The target is a cell division protein from Frankiaceae. Its site combines a C-terminal helix rich in leucines with neighbouring strands and loops, where a nonpolar patch is bordered by aspartates.

Target sequence: MLGKDVTAEFVVDDASSRGRITVFQICWGARDPLAVSMTLVSRPEHPALPQGSWVAPRDTLRAGLETAVGDGDVRIGPDADRRGVRLDLVHGDRQSVVVVAASSLRSFLDRTERLVPTGQEHTEQELDAVLADLLRT

Starting minibinder, 66 residues: MSEEFEEKVKKIRDVFDKFIAKAYDDFKKENKNSPGKIRSYEKAIKSHFSKKFDEAIKELKEQFAQ

Predicted starting complex, target first:
Amino acid sequence: MLGKDVTAEFVVDDASSRGRITVFQICWGARDPLAVSMTLVSRPEHPALPQGSWVAPRDTLRAGLETAVGDGDVRIGPDADRRGVRLDLVHGDRQSVVVVAASSLRSFLDRTERLVPTGQEHTEQELDAVLADLLRT
Amino acid sequence: MSEEFEEKVKKIRDVFDKFIAKAYDDFKKENKNSPGKIRSYEKAIKSHFSKKFDEAIKELKEQFAQ
């Protein structure tokens, strides 16, 4: 069952002079290929520092490489520096802003596509088959 | 719109509702202790399937216009 998960990790705030770093982690698994999990955590952990967990559709993150998209708790779009991608992440009353390298997010998404291409998810294939039958007169 | 068109829209909507509910229930089982993550997933999956639903309805409209 090796190679079914894809992960990436980004250091997004380096307060190493104070003994802390803040890390943004993204994870995808072939068992739920439509959704990407994201986690923001400070190490060591501290309740006053940015933290939270979010989920976004894989295709929303892909679209966010090119234009501002998303709704609710996760919005993504190109940063002013076109080499970066900005995520706006809402957790309760707090909002965090994370900027990651666009090439790194693209590489993450490409790795997931090689494992389970868009449109070839099991749930999507079942749905597409039922829809094709309903749309056929 | 015709009665046949509306009947097919209802059938398509029912299919999407079932797939959304299934995906949501499966995610809840795996993530029982993470209510914020469950809410975020619900939003994500509804957004994804709402987009696919709109595409299916657009295709249906084109069929009935031909």
């Amino acid at each position: 069952m090796l190679g079914k998960d894809v992960t990436a990790e980004f250091v997004v705030d380096d307060a190493s002079s104070r003994g802390r770093i803040t890390v943004f982690q993204i994870c995808w698994g072939a068992r739920d290929p439509l959704a990407v999990s994201m986690t923001l955590v400070s190490r060591p952990e501290h309740p006053a520092l940015p933290q939270g967990s979010w989920v976004a559709p894989r295709d929303t993150l892909r679209a966010g490489l090119e234009t501002a998209v998303g709704d609710g708790d996760v919005r993504i779009g190109p940063d002013a520096d076109r080499r970066g991608v900005r995520l706006d992440l809402v957790h309760g009353d707090r909002q965090s802003v994370v900027v990651v390298a666009a090439s790194s997010l693209r590489s993450f998404l490409d790795r997931t596509e090689r494992l389970v291409p868009t449109g070839q998810e099991h749930t999507e294939q079942e749905l597409d088959a039922v829809l094709a039958d309903l749309l056929r007169t | 719109m015709s009665e046949e068109f509306e009947e097919k829209v209802k059938k398509i909507r029912d299919v999407f509702d079932k797939f959304i509910a299934k995906a949501y229930d499966d995610f809840k089982k795996e993530n029982k202790n993470s209510p914020g993550k469950i809410r975020s997933y619900e939003k994500a999956i509804k957004s994804h399937f709402s987009k696919k639903f709109d595409e299916a309805i657009k295709e249906l409209k084109e069929q009935f216009a031909q």

The binder's first helix lies mainly against the target's terminal helix, along Leu127, Val130, Leu131 and Leu134. Its second helix reaches from there to the target's strand around Val55. All structures and effects on binding described here are computed, and none has been measured. Each step mutates the baseline, meaning the best design so far.

## Step 1: Ile12 to Leu

With Ile12 to Leu introduced, the binder's predicted affinity falls. Ile12 rests against the target's Leu131 and Leu134, and the variant cannot be placed reliably. Leucine has the same size and similar hydrophobicity, so the position of the branch probably matters.

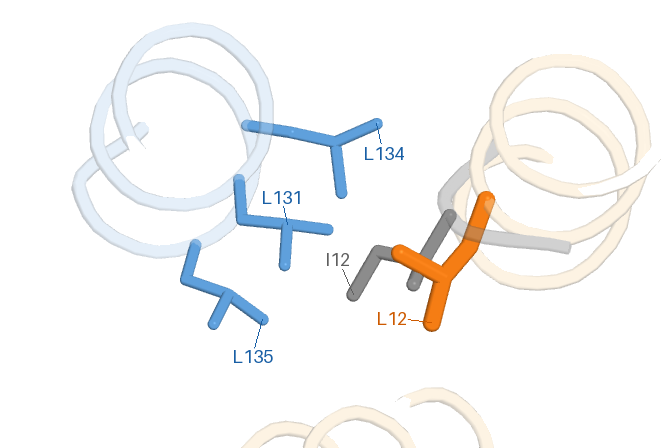
Ile12 to Leu, with the old side chain gray, the new one orange, and the target's Leu131, Leu134 and Leu135 blue. Each close-up shows one of several predicted models, with close polar atoms joined by dashes; the text follows the consensus of the predictions, so the two can differ.

## Step 2: Tyr41 to Gly

Swapped into the baseline, Tyr41 to Gly severely impairs modelled binding. Tyr41 hydrogen-bonds to the target's Asp32 and covers its Ala35 and Val55. No dependable structure emerges, but glycine has no side chain for either job and may also loosen the helix.

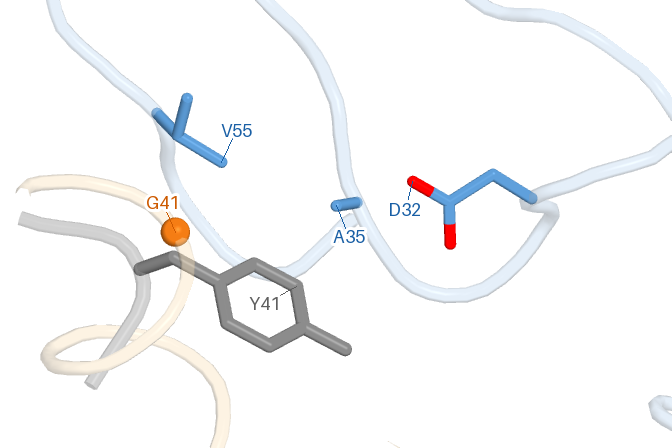
Tyr41 to Gly beside the target's Asp32, Ala35 and Val55.

## Step 3: Phe16 to Tyr, Ser40 to Leu, Ala44 to Arg

The variant combining Phe16 to Tyr, Ser40 to Leu and Ala44 to Arg is predicted to associate far less readily than the baseline. Originally, Phe16 meets the target's Leu127 and Leu131, while the small Ser40 and Ala44 sit against its strand from Trp54 to Pro57. Crowding at that strand is plausible, though the new arrangement is uncertain and this step cannot apportion the loss.

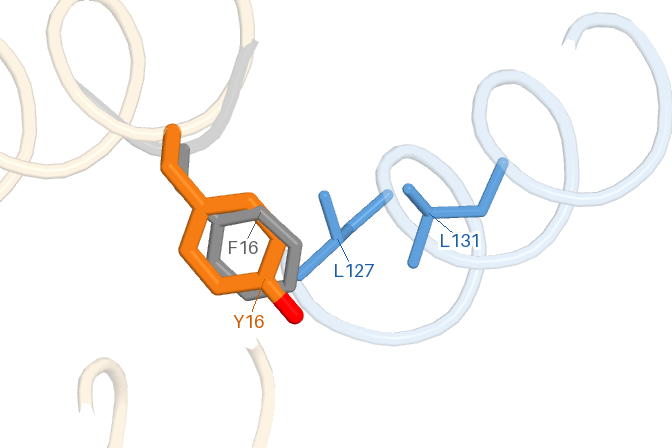
Phe16 to Tyr, with the variant laid onto the earlier pose, near the target's Leu127 and Leu131.

## Step 4: Val15 to Ile, Phe27 to His, Tyr41 to Arg

Together, Val15 to Ile, Phe27 to His and Tyr41 to Arg are expected to weaken the complex greatly. In the baseline, Val15 touches the target's Val130, and both aromatic rings touch its Val55. More polar replacements may cover Val55 poorly, but there is no trustworthy model of the variant, and the mutations' effects cannot be separated.

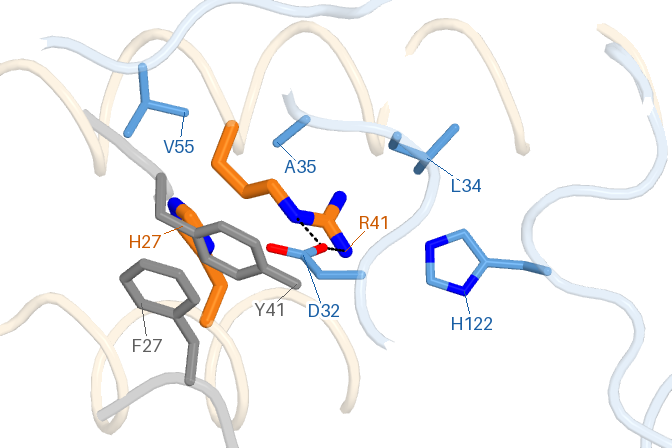
Tyr41 to Arg and Phe27 to His, with the target's Asp32, Leu34, Ala35, Val55 and His122.

## Step 5: Ser40 to Asn

With Ser40 changed to Asn, computed affinity drops. Serine sits against the target's Trp54 and hydrogen-bonds to the backbone of its Val55. Asparagine's contacts are unresolved; it can also form hydrogen bonds, but may be too long for so close an approach.

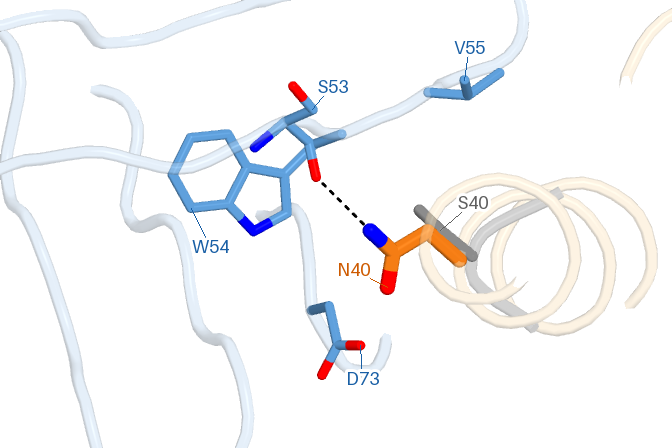
Ser40 to Asn among the target's Ser53, Trp54, Val55 and Asp73.

## Step 6: Phe19 to Gln

Placed in the baseline, Phe19 to Gln impairs predicted binding. The original ring lies across Thr123, Glu126 and Leu127 of the target's helix. The variant's position is uncertain, but a flexible amide is probably a poor substitute for that broad nonpolar face.

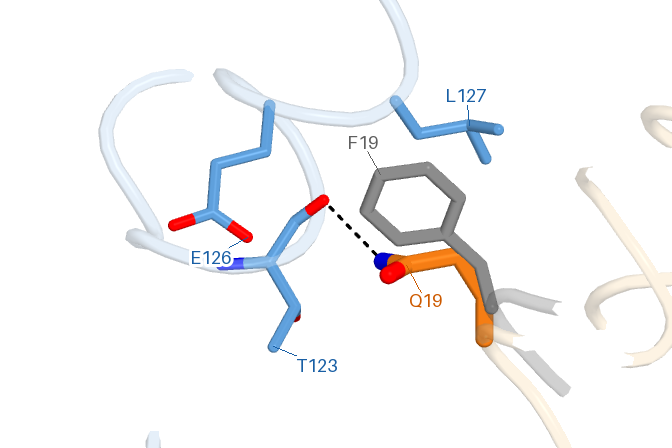
Phe19 to Gln alongside the target's Thr123, Glu126 and Leu127.

## Step 7: Lys11 to Arg

The Lys11 to Arg variant is predicted to associate about as readily as the baseline. Either residue leans on the target's Leu134, presumably through the aliphatic stem that both possess. Lys11 stays.

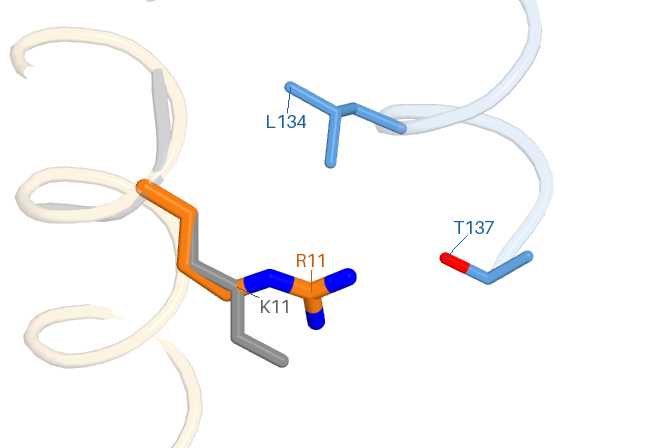
Lys11 to Arg, with the old binder laid onto the new pose, near the target's Leu134 and Thr137.

## Step 8: Tyr41 to Phe

Tyr41 to Phe is expected to weaken the complex. The mutation removes only the hydroxyl that bonds to the target's Asp32, yet the binder no longer settles into a clear position. The loss is smaller than with glycine, suggesting that ring and hydroxyl both contribute.

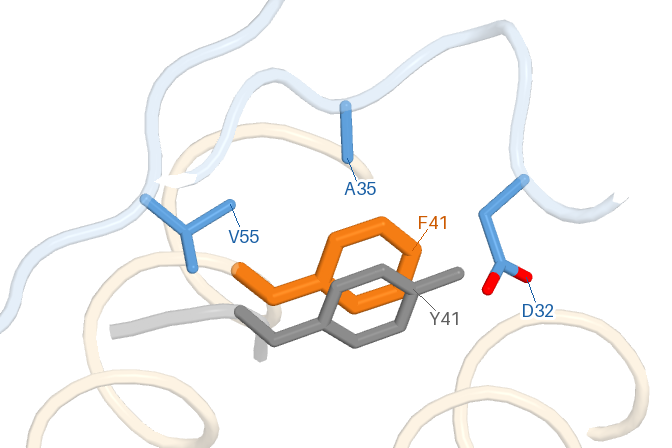
Tyr41 to Phe next to the target's Asp32, Ala35 and Val55.

## Step 9: Phe16 to Tyr

With Phe16 to Tyr introduced alone, predicted affinity falls. The new contacts cannot be established, but a hydroxyl against the target's Leu127 and Leu131 would probably lose water without gaining a partner. The larger loss in step 3 suggests that one or both accompanying mutations do further harm.

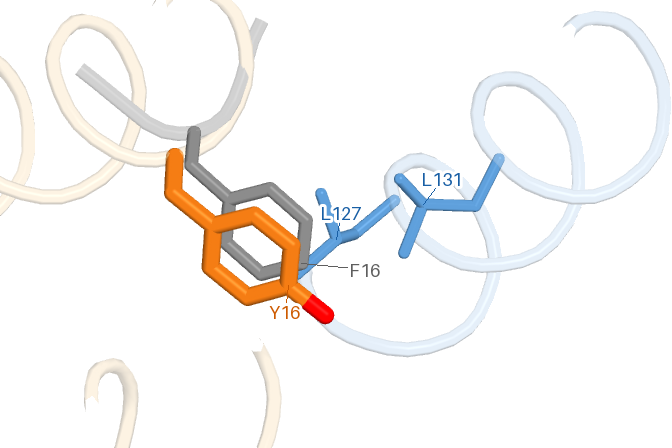
Phe16 to Tyr beside the target's Leu127 and Leu131.

## Step 10: His48 to Lys

Swapped into the baseline, His48 to Lys impairs computed binding. Histidine touches the target's Leu34 and hydrogen-bonds to its Glu124. Lysine gives no reliable complex despite the nearby acids, so a ring may matter more here than positive charge. The starting design remains the baseline.

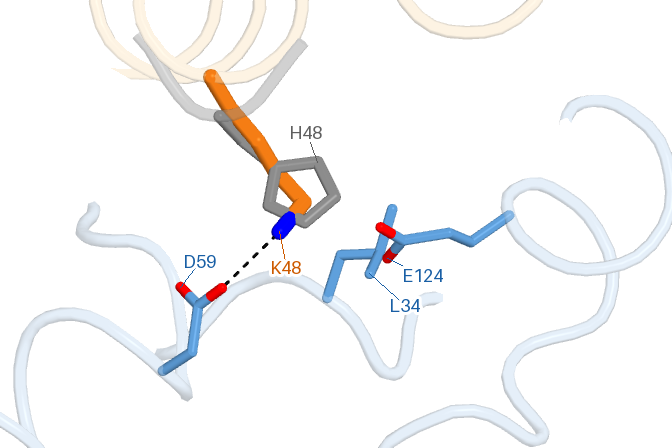
His48 to Lys with the target's Leu34, Asp59 and Glu124.

## Step 11: Ser34 to Asp, Lys37 to Phe, His48 to Trp

The variant carrying Ser34 to Asp, Lys37 to Phe and His48 to Trp is predicted to associate more readily than the baseline. In the binder's loop, Asp34 only grazes the target's Ser53, where serine has no lasting contact. Phe37 keeps lysine's contact with the target's Val55 and spreads over its Ser37, Ser53 and Trp54. Trp48 lies against the target's Leu34, Pro57 and Glu124, and hydrogen-bonds to its Asp59 instead of Glu124.

The wider coverage by aromatic rings is a likely explanation, although no single mutation can be credited. All three enter the baseline, in which the binder's Lys51 also forms a salt bridge with the target's Asp59.

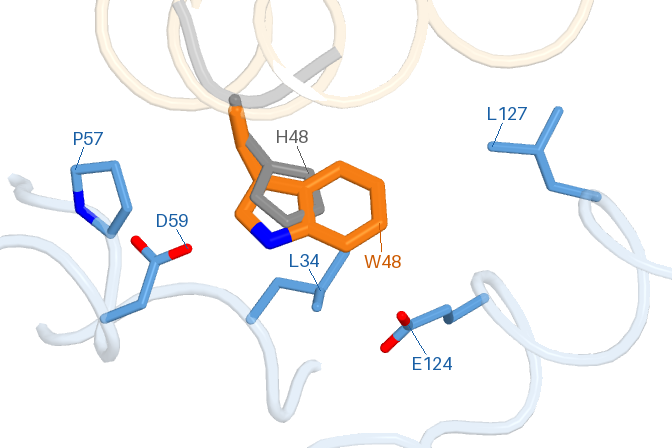
His48 to Trp among the target's Leu34, Pro57, Asp59, Glu124 and Leu127.

## Step 12: Ala44 to Gly

Ala44 to Gly is expected to weaken the complex. Alanine nestles against the target's Val55, Ala56 and Pro57, whereas glycine only brushes its Pro57 and Asp71. The binder's Phe27 and Ala56 gain contact with the target's Val55 and Leu131, respectively, but Lys51 loses its salt bridge. The methyl group seems to help seat the helix, and Ala44 stays.

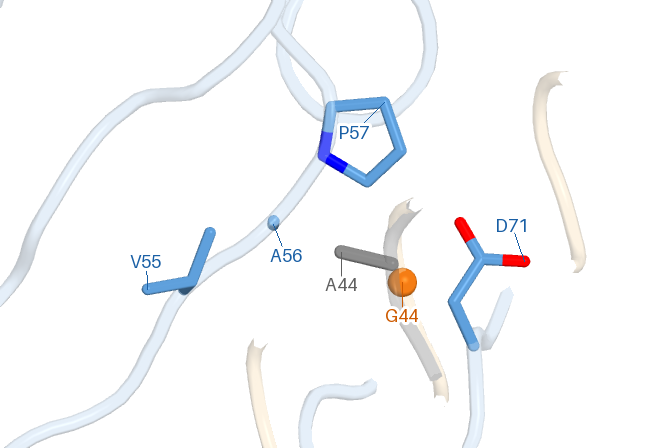
Ala44 to Gly near the target's Val55, Ala56, Pro57 and Asp71.

## Step 13: Trp48 to Leu

With Trp48 changed to Leu, modelled affinity declines. Leucine keeps the contact with the target's Leu34 but gives up Pro57, Glu124 and the hydrogen bond to Asp59. The binder's Lys51 loses its salt bridge too. This single mutation supports a role for the broad indole ring, which is retained.

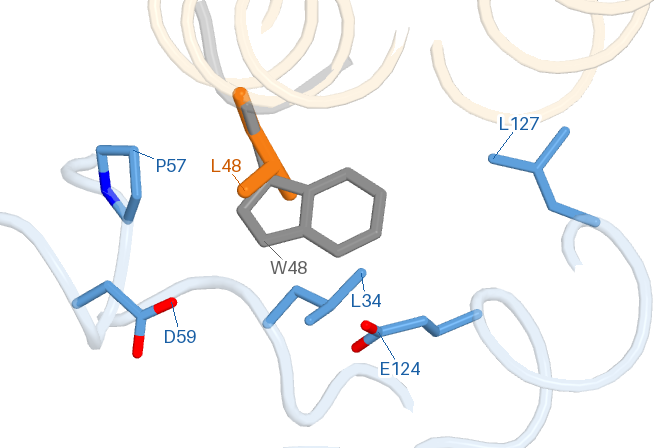
Trp48 to Leu with the target's Leu34, Pro57, Asp59, Glu124 and Leu127.

## Step 14: Lys51 to Arg

Placed in the baseline, Lys51 to Arg boosts predicted binding. Lysine pairs with the target's Asp59, while arginine bridges to both Asp59 and Asp71. Its longer reach and wide guanidinium group probably suit this acidic edge. Arg51 is carried forward.

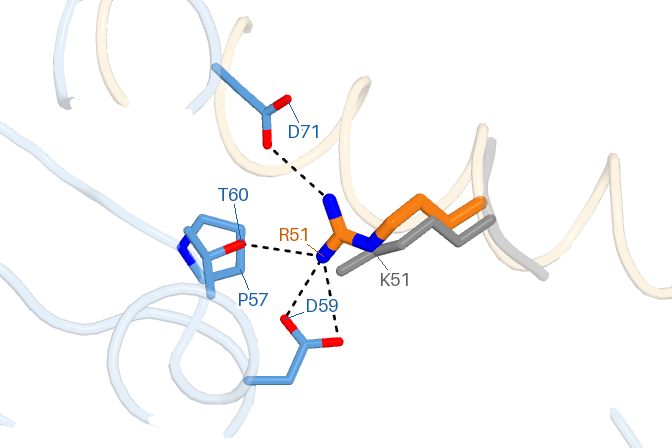
Lys51 to Arg beside the target's Pro57, Asp59, Thr60 and Asp71.

## Step 15: Ala56 to Thr

The binder with Ala56 changed to Thr is predicted to associate more readily than the baseline. Alanine scarcely reaches the target's Leu131, whereas threonine sits firmly against it. Filling that gap apparently outweighs a lost hydrogen bond between the binder's Gln63 and the backbone of the target's Leu135. Thr56 joins the baseline.

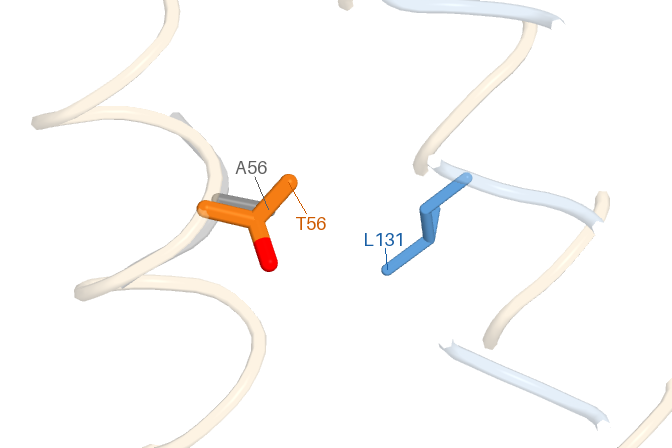
The binder's Ala56 to Thr next to the target's Leu131.

## Step 16: Val15 to Ala, Ala44 to Gly, Ile45 to Met

Together, Val15 to Ala, Ala44 to Gly and Ile45 to Met are expected to weaken the complex greatly. Ala15 keeps only a faint contact with the target's Val130, as does Gly44 with its Val55 and Pro57. Met45, unlike isoleucine, engages the target, at Leu34, Ala35, Val55 and Pro57.

Elsewhere, the binder's Lys8 loses a hydrogen bond to the target's Thr137 backbone, and its Phe19 and Tyr41 lose packing against the target's Glu126 and Asp32, respectively. The new methionine contacts may fail to compensate, or may themselves disturb the fit. None of the mutations is kept.

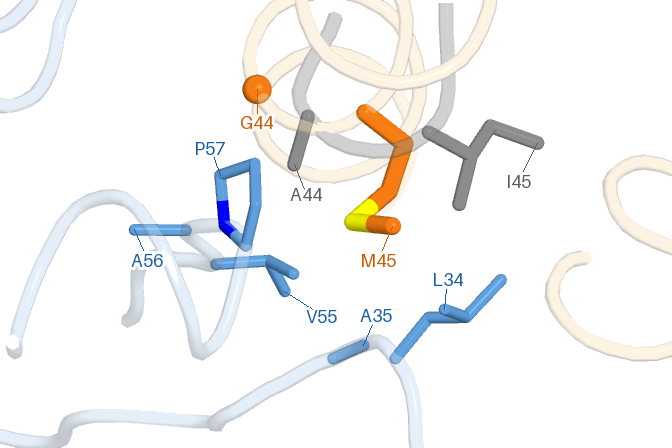
Ala44 to Gly and Ile45 to Met, with the target's Leu34, Ala35, Val55, Ala56 and Pro57.

## Step 17: Ala44 to Gly

With Ala44 to Gly introduced alone into the current baseline, predicted affinity falls. Close packing against the target's Val55, Ala56 and Pro57 shrinks to glancing contact with Val55 and Pro57. No other contacts change this time, which points to the missing methyl group, perhaps along with glycine's poor fit to a helix.

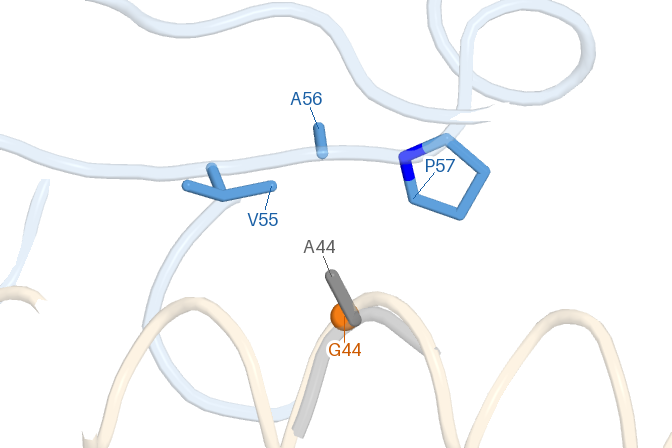
Ala44 to Gly beside the target's Val55, Ala56 and Pro57.

## Step 18: Phe49 to Tyr

Swapped into the baseline, Phe49 to Tyr leaves computed binding essentially unaltered. Both rings rest on the target's Leu127. Unlike position 16, this position seems to accommodate a hydroxyl, but nothing is gained and Phe49 stays.

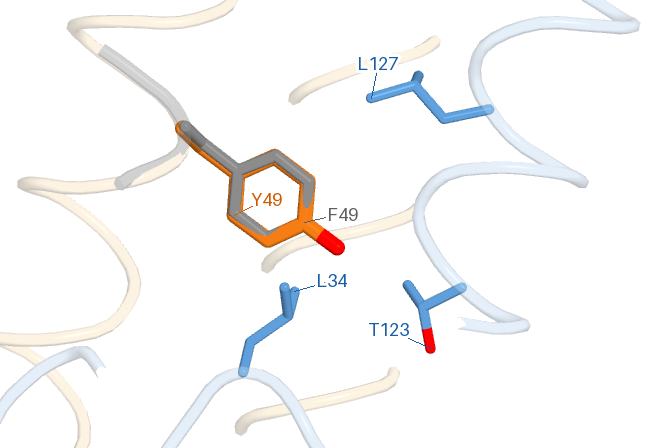
Phe49 to Tyr near the target's Leu34, Thr123 and Leu127.

## Step 19: Lys43 to Glu

The Lys43 to Glu variant is predicted to associate less readily than the baseline. Lysine lies against the target's Asp73 and forms a salt bridge with it. Glutamate finds a hydrogen bond to that residue's backbone but brings negative charges together, which probably adds to the cost of losing the bridge. Lys43 is retained.

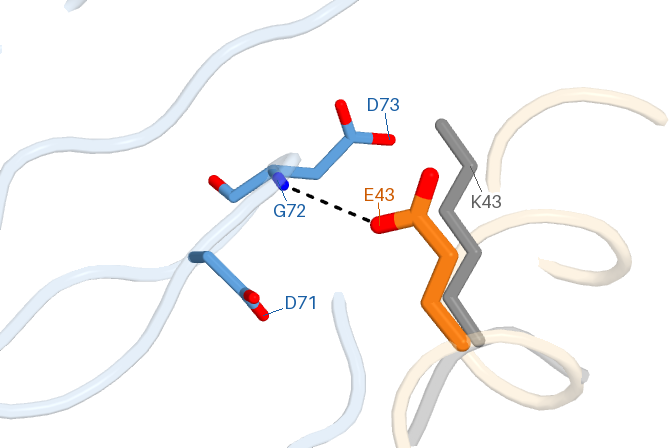
Lys43 to Glu with the target's Asp71, Gly72 and Asp73.

## The resulting design

The best design carries Ser34 to Asp, Lys37 to Phe, His48 to Trp, Lys51 to Arg and Ala56 to Thr. It is predicted to bind far better than the starting design, and its interface is modelled with confidence.

Final sequence: MSEEFEEKVKKIRDVFDKFIAKAYDDFKKENKNDPGFIRSYEKAIKSWFSRKFDETIKELKEQFAQ

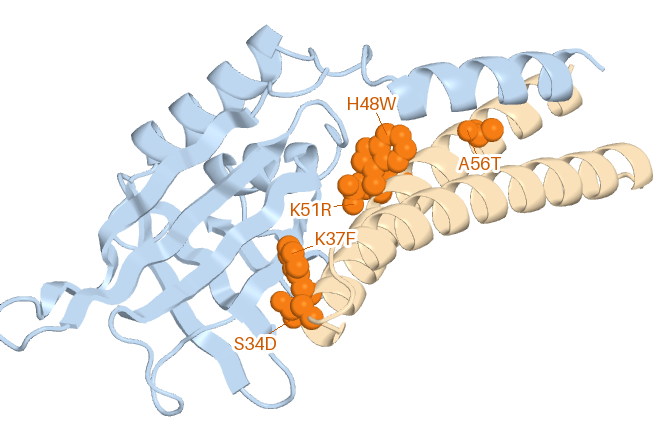
The whole final complex, with the target pale blue, the binder pale orange, and side chains that differ from the start as orange spheres.

Along the target's terminal helix, the predictions favor closely fitted, largely nonpolar surfaces, supplied by the binder's Ile12, Val15, Phe16, Phe19, Phe49, Thr56 and Leu60. Shape appears to count, since isoleucine outperforms leucine at position 12 and threonine outperforms alanine at 56. There is some latitude at 11, which accepts arginine, and at 49, which accepts tyrosine.

Over the target's strands and loops, they favor broad aromatic rings around small residues. The binder's Tyr41, hydroxyl included, and Trp48 have support from single mutations, while Phe37 is supported only as part of a combination. Between them, Ser40 reaches the target's backbone and Ala44 supplies a snug methyl group. At the acidic border, positive charge is preferred: Lys43 pairs with the target's Asp73, and Arg51 with its Asp59 and Asp71. The binder's Lys52 likewise pairs with the target's Glu124 and Asp128, though it is never varied.

The predictions argue against glycine at binder positions 41 and 44, added polarity at 16 and 19, a longer side chain at 40, lysine or leucine in place of the ring at 48, and negative charge at 43.